Designing a minibinder against methionyl-tRNA formyltransferase

The target is methionyl-tRNA formyltransferase from Actinomycetota, or possibly one domain of it. The site spans loops, strands and helices, and mixes charged and hydrophobic side chains.

Target sequence: MRTVWASFDTIGRECLEAAADAGAEIVGIVTLPGPIVPNRSGQCAFGEVAERHGAALVEAADINASKTIEAIRALDPELVFVVGWSQLVREPLLALAHEGVFGMHPTLLPRHRGRAAIPWAILSGLARTGVTLFEIVDETADTGAIVGQVVVDIELGETAETLFERITQAHVQLIREFVPQLLTRSAPRSPQDPSRASSWPRRGPADGIIDWETRASYLYDWVRAQTRPYPGAFTFLGDEKVVVWRARPVELDAAAPAGTIVARRPEGPVVACGEGALLLEEVETRVTELAVGVKLG

Starting binder, 72 residues: NEKKFEKKFEAEKFLIQFLNYVIMEDEDLTKEKIKKMNFEEFKKLFDKYKKQLSGYKPGFDADLMYFLLKKL

Co-folded model of the target and the binder:
């Protein structure tokens, strides 16, 4: 089946390769115009992938723009996959695929619709999440009929980095299982039960700011949920940004104002929190020294 | 001491994951209902689900989890 793939991230690239291996003919790839933007977590280039598959490369800032729609129409697709894309699919695109338009979401739909699902799963203290493959049938987000789901366990010390990898593998597993069924028109579709639906709020780059008045055990979750490939939790020393990539709670030996560096260990500075202390095991900053007695905030 | 602190911290994280898992598996349960259980009721619930969680370790026994639950 002639397949058009819309994606700008590594999950979408891995899924594209798996779909091709399963027998889908990749005739076109829709991706963001260059250059790669660091604040789009997991963004990657598709030029080499397009060449390997002999696929047309369509650069689009808006997947629904008339010029994008015409480029996709010219490819005469049977299947369209929208995997690792942020814009809603509108009716003109939905009308182009003879066998359907499909999306993926890194939760067990109908639960936890919305963006930033990987950070939110960790922040919420979930033991399990998953990936859902669904058919896009209207202009609403994450509401389409379920084709398949894979459960993903979340470890106690899980980070966004490690969960992103597990979620990537779960996406690939779904593609391997269900693309052959799509190619033979045997894939199931199960409508979502709206009474079971839930959503997480949007998260933007500013949502990484550390509130040191919070307890250290929560700040541990705050840091690990937003580490690579996300922009990172951050704080400030004066006007200088300090990104915290990895941290762990430690005991606070003596009371100190929240945000105060109370000690240094071989691993890094120890910062007083609203309750307990946080050892900053990996930071990224232009600041030359995070000295004892300095207050972050 | 530091190892004791780390074990307690991990046990607390496991309890949070356990509660979130159980309320998703059993629609009749809420965190409030579980907090109100006596030890025998809680032990039955914990033993039913504990090995379904990847974070479960020997040493995360029902006594420790119940003690931590009552502190929430």

Every structure and binding effect here is computed rather than measured. Replacements are always in the binder, and the residues they contact belong to the target.

Step 1. What does F9->R + E10->D do? In the binder's first helix, F9 rests against the target's S217, Y220 and P249, while E10 grazes L156.

Result: Predicted binding is far weaker, and no reliable pose emerges. A charged arginine may suit the ring's largely nonpolar patch poorly, though D10 could contribute.

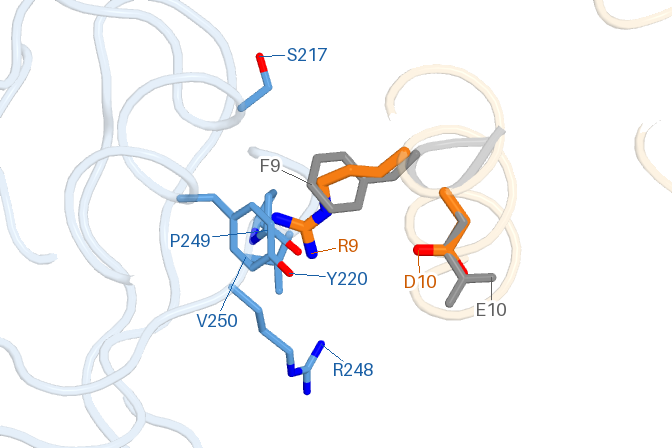
F9->R + E10->D overlaid on the earlier pose near S217, Y220 and P249, with old side chains gray, new ones orange and target residues blue. Only one of the repeated predictions is pictured each time, with dashes for its possible hydrogen bonds; only those that persist from model to model count as bonds in the text.

Step 2. How does F5->R + M24->G fare? Both sit in the first helix, F5 against P249, V250 and E251, and M24 against R111.

Result: The pair is expected to hurt badly, leaving the binder's placement uncertain. Lost hydrophobic contact and glycine's tendency to loosen helices are both plausible causes.

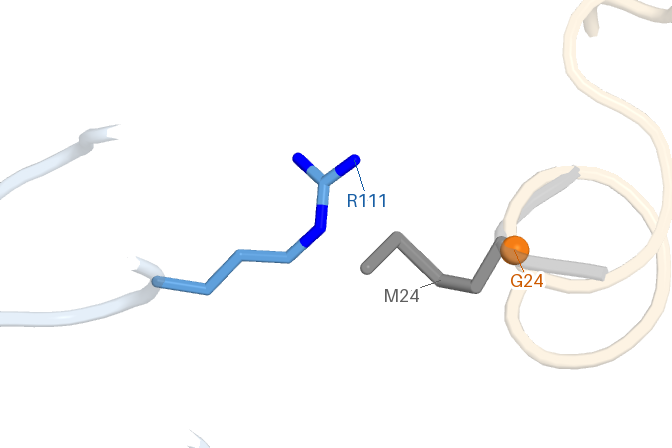
M24->G overlaid on the earlier pose beside target R111.

Step 3. What about N1->Y + Q17->M? Terminal N1 brushes E251. Q17, in the first helix, hydrogen-bonds to the backbone of L126 and I154 and touches L126, A127 and L156.

Result: This is expected to be a much weaker binder, with no dependable pose. Methionine cannot reproduce glutamine's hydrogen bonds, a likely but not isolated cause.

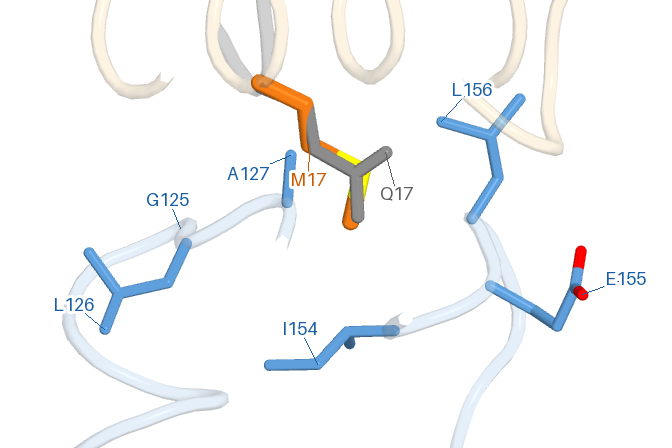
Q17->M overlaid on the earlier pose near target L126, A127, I154 and L156.

Step 4. What follows from F9->L + L53->I? F9 covers S217, Y220 and P249, and loop residue L53 just reaches A127.

Result: The modelled interaction gets far weaker, and the pose is unresolved. Both replacements stay hydrophobic, so shape may matter, perhaps that of the flat ring at position 9.

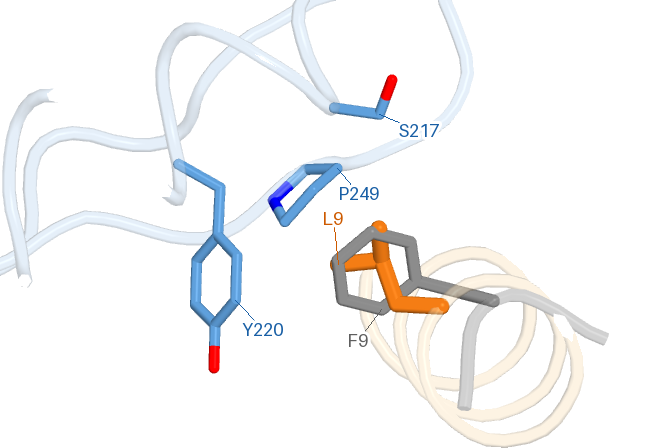
F9->L overlaid on the earlier pose beside target S217, Y220 and P249.

Step 5. How does F9->Q + Q17->M turn out? It exchanges the ring beside Y220 and the amide bonded to the L126 and I154 backbone.

Result: The combination is predicted to be very harmful, with no trustworthy placement. Losing either the aromatic contact or the hydrogen bonds could account for it.

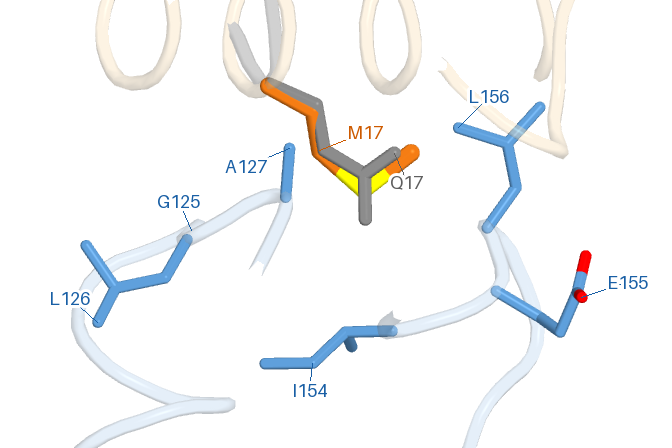
Q17->M overlaid on the earlier pose among target G125 to A127 and I154 to L156.

Step 6. What happens with E2->Q + Y21->E? In the first helix, E2 forms salt bridges with R248 and R265, while Y21 leans on R128 and hydrogen-bonds to it.

Result: Predicted binding is weaker, so the starting design remains the running best. Neutral Q2 only skims R248 through E251. E21 forms a salt bridge with R128, but binder Q52 loses its backbone hydrogen bond to that arginine. The new charge pair apparently cannot repay the losses.

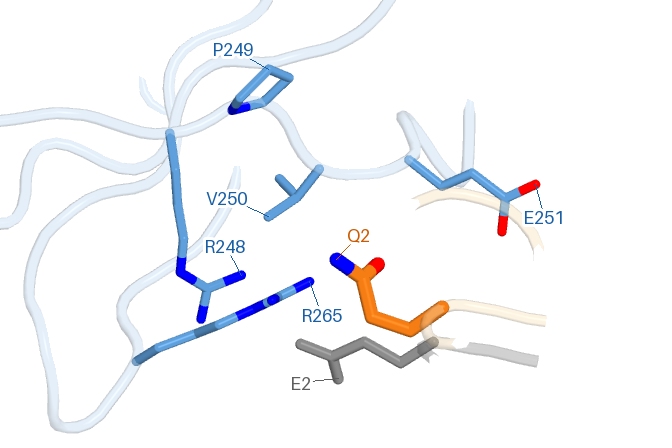
E2->Q near target R248 to E251 and R265.

Step 7. What does M24->E + G55->A do? M24 lies against R111, and loop residue G55 hardly meets L156.

Result: Predicted binding is stronger, and both replacements enter the running best. E24 keeps the R111 contact, adds a backbone hydrogen bond there and hydrogen-bonds to H112. A55 and binder E10 settle against L156, and binder L53 against A127. An acid probably suits this basic region, and alanine's methyl the leucine, but their contributions cannot be separated.

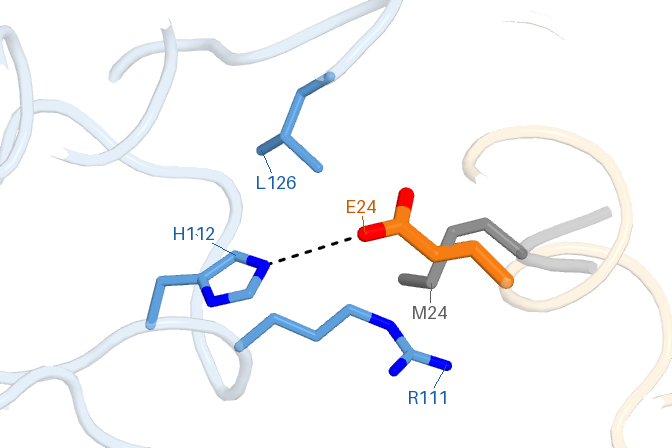
M24->E beside target R111, H112 and L126.

Step 8. How does E10->I + L53->V fare? In the running best, E10 contacts L156 and L53 contacts A127.

Result: The pair is expected to help and is carried forward. Both new side chains only graze those partners. Elsewhere, binder K13 gains a hydrogen bond to S217 and binder I16 meets G125, while binder E6 loses its salt bridge with R248. Contacts at the replaced positions do not explain the gain; the helix may sit slightly differently.

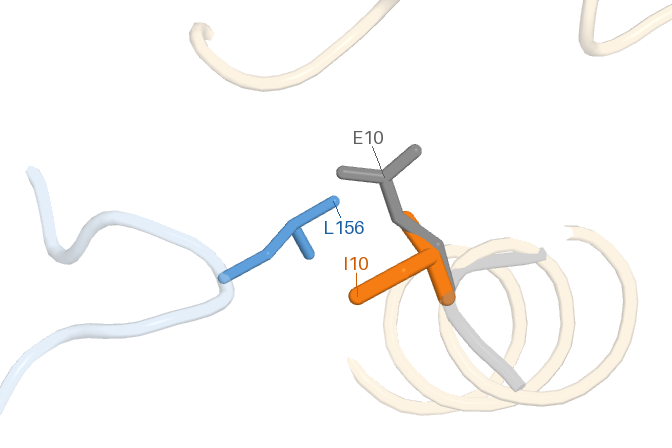
E10->I beside target L156.

Step 9. What about K13->L + E25->R, both in the first helix? K13 hydrogen-bonds to S217, lies along Y220 and forms a salt bridge with D221. E25 pairs with R128.

Result: The modelled interaction gets much weaker, with no reliable pose. Leucine cannot make lysine's polar contacts, and R25 may repel R128, so either could be responsible.

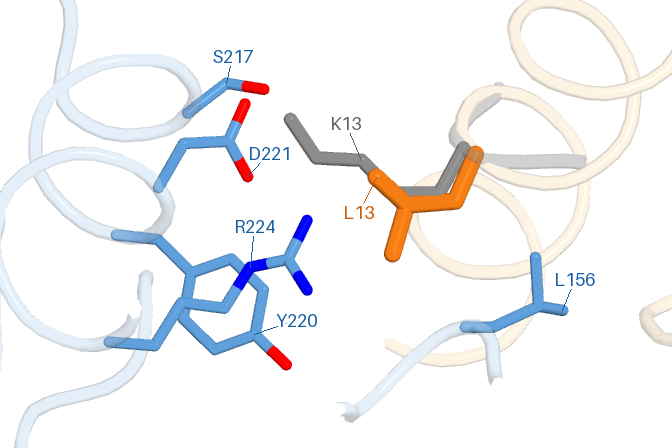
K13->L overlaid on the earlier pose near target S217, Y220 and D221.

Step 10. What follows from Q17->R + Y21->F? Q17 links the L126 and I154 backbones, and Y21 now rests on A127 and R128.

Result: Predicted binding is far weaker. R17 keeps the bond to I154 but loses L126, while F21 retains tyrosine's contacts. Binder F14 and F60 leave L156, and I16 leaves G125, suggesting that the longer arginine disturbs its surroundings.

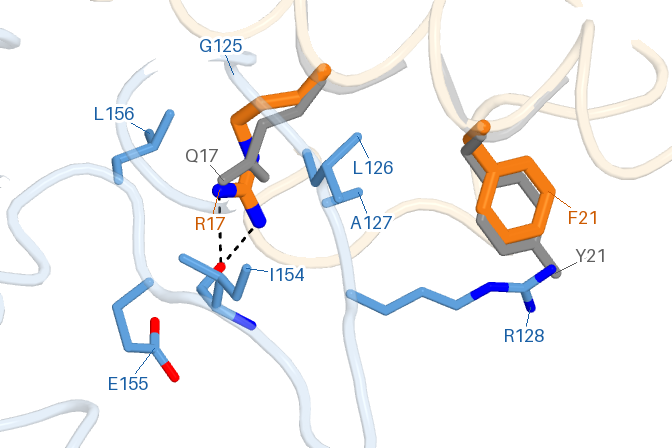
Q17->R + Y21->F near target L126, A127, R128, I154 and L156.

Step 11. How does Y21->F + S54->K turn out? Y21 touches A127 and R128, and loop residue S54 touches D153.

Result: The pair is predicted to be harmless, but brings no clear gain and is not kept. The contacts persist, and K54 forms no salt bridge with D153. Tyrosine's hydroxyl looks dispensable, which points to R17 as the main problem in step 10.

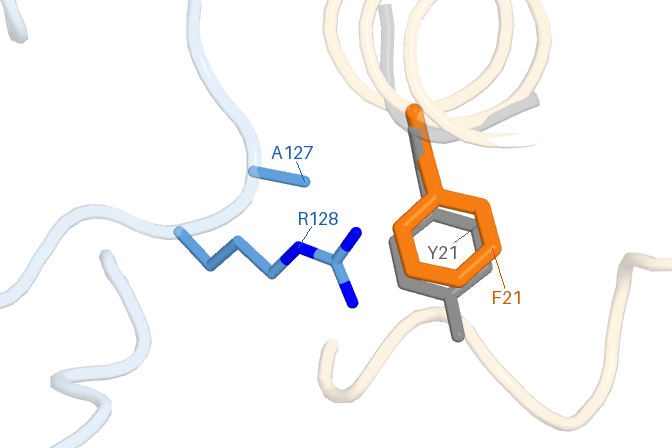
Y21->F beside target A127 and R128.

Step 12. What happens with F5->R + F9->M? F5 spans P249 to E251, and F9 meets S217, Y220 and P249.

Result: This is expected to be a weaker binder. R5 forms a salt bridge with E251 but gives up P249 and V250, while M9 keeps the ring's partners. Binder K13 loses a hydrogen bond to S217 and sits near the target's similarly charged R224. Reduced nonpolar contact and this disturbance may outweigh the new bridge.

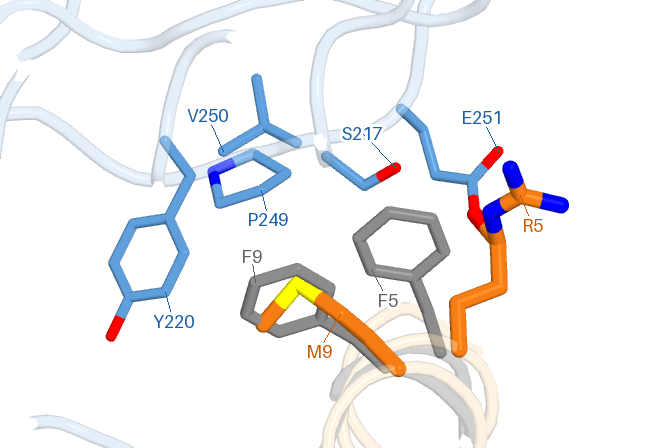
F5->R + F9->M near target S217, Y220 and P249 to E251.

Step 13. What does K13->Y + Q17->I do? K13 engages S217, Y220 and D221, and Q17 bonds to the L126 and I154 backbone.

Result: The pair is expected to hurt greatly, and the binder cannot be placed with confidence. Tyrosine lacks the charge and isoleucine the amide, so lost polar contacts are the likely cause.

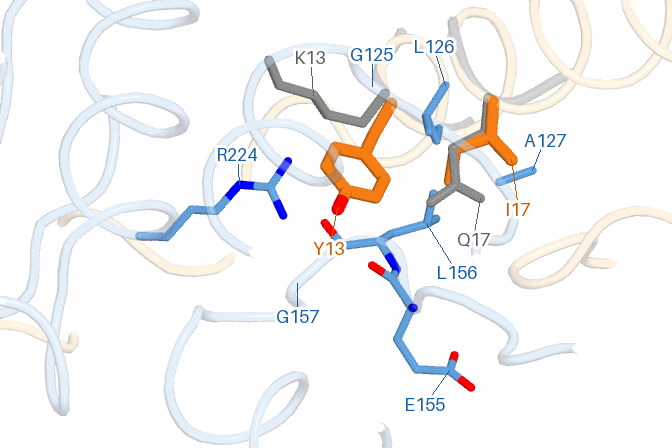
K13->Y + Q17->I overlaid on the earlier pose near target L126, A127, L156 and R224.

Step 14. How does F5->I + N20->H fare? F5 covers P249 to E251. N20, further along the same helix, hydrogen-bonds to the S124 and G125 backbone and touches L126.

Result: The modelled interaction gets weaker. I5 holds only E251, and H20 keeps S124 and L126 but loses the bond to G125. Binder K13 loses its Y220 contact and a hydrogen bond to S217. Isoleucine probably covers less surface than the ring, and histidine may match the backbone less well.

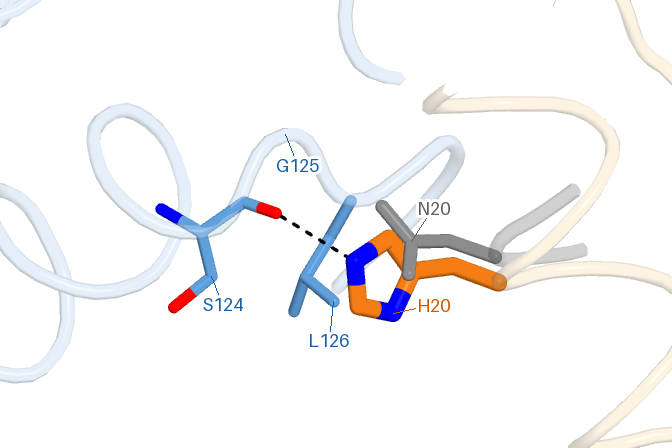
N20->H beside target S124, G125 and L126.

Step 15. What about S54->K + D63->E? S54 touches D153, while D63, in the fourth helix, has no lasting target contact.

Result: Predicted binding is essentially unchanged, and the running best stands. K54 still touches D153 and E63 gains no steady partner, so both positions seem tolerant of these replacements.

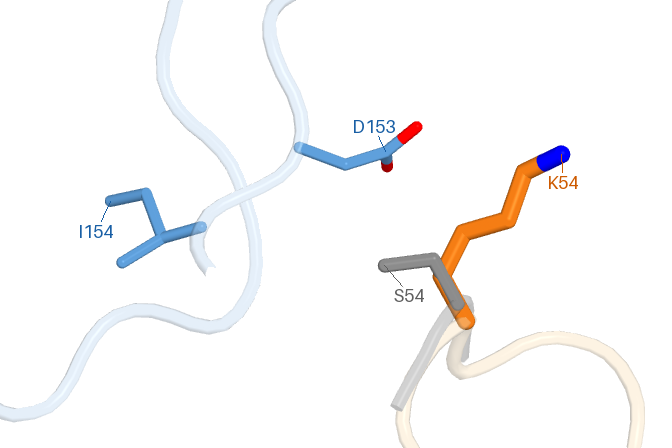
S54->K beside target D153 and I154.

The overall best design comes from step 8 and carries E10->I + M24->E + L53->V + G55->A. Its predicted binding is far stronger than the starting design's, and its interface is modelled with confidence.

Final sequence: NEKKFEKKFIAEKFLIQFLNYVIEEDEDLTKEKIKKMNFEEFKKLFDKYKKQVSAYKPGFDADLMYFLLKKL

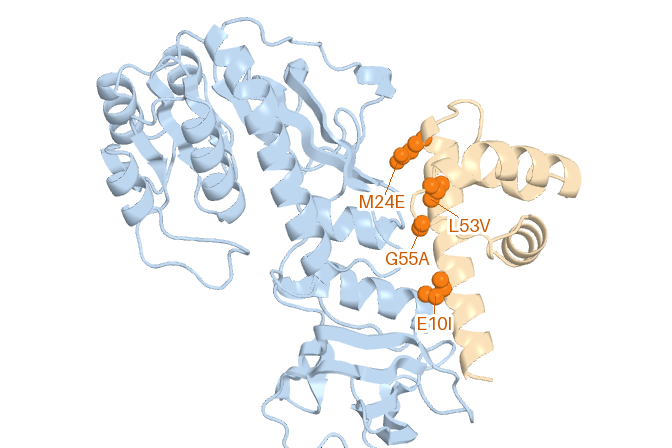
The final complex, with the target pale blue, the binder pale orange and side chains that differ from the start as orange spheres.

What does this target want from a binder? The predictions favor a helix with aromatic rings at positions 5 and 9 over the target's P249 and Y220 region, a lysine at 13 for S217 and D221, and amides at 17 and 20 to hydrogen-bond with loop backbone. They also favor acids at 2, 24 and 25 facing target arginines, and either tyrosine or phenylalanine at 21. Binder F14, A55 and F60 supply nonpolar contact around target L156, and I10 with V53 is favored despite little direct contact.

Because replacements come in pairs, these individual preferences remain inferences. The predictions argue against giving up the rings at 5 and 9, even for other hydrophobic side chains, against hydrophobic or bulkier substitutes at 13, 17 and 20, and against neutralizing or reversing the acids at 2 and 25.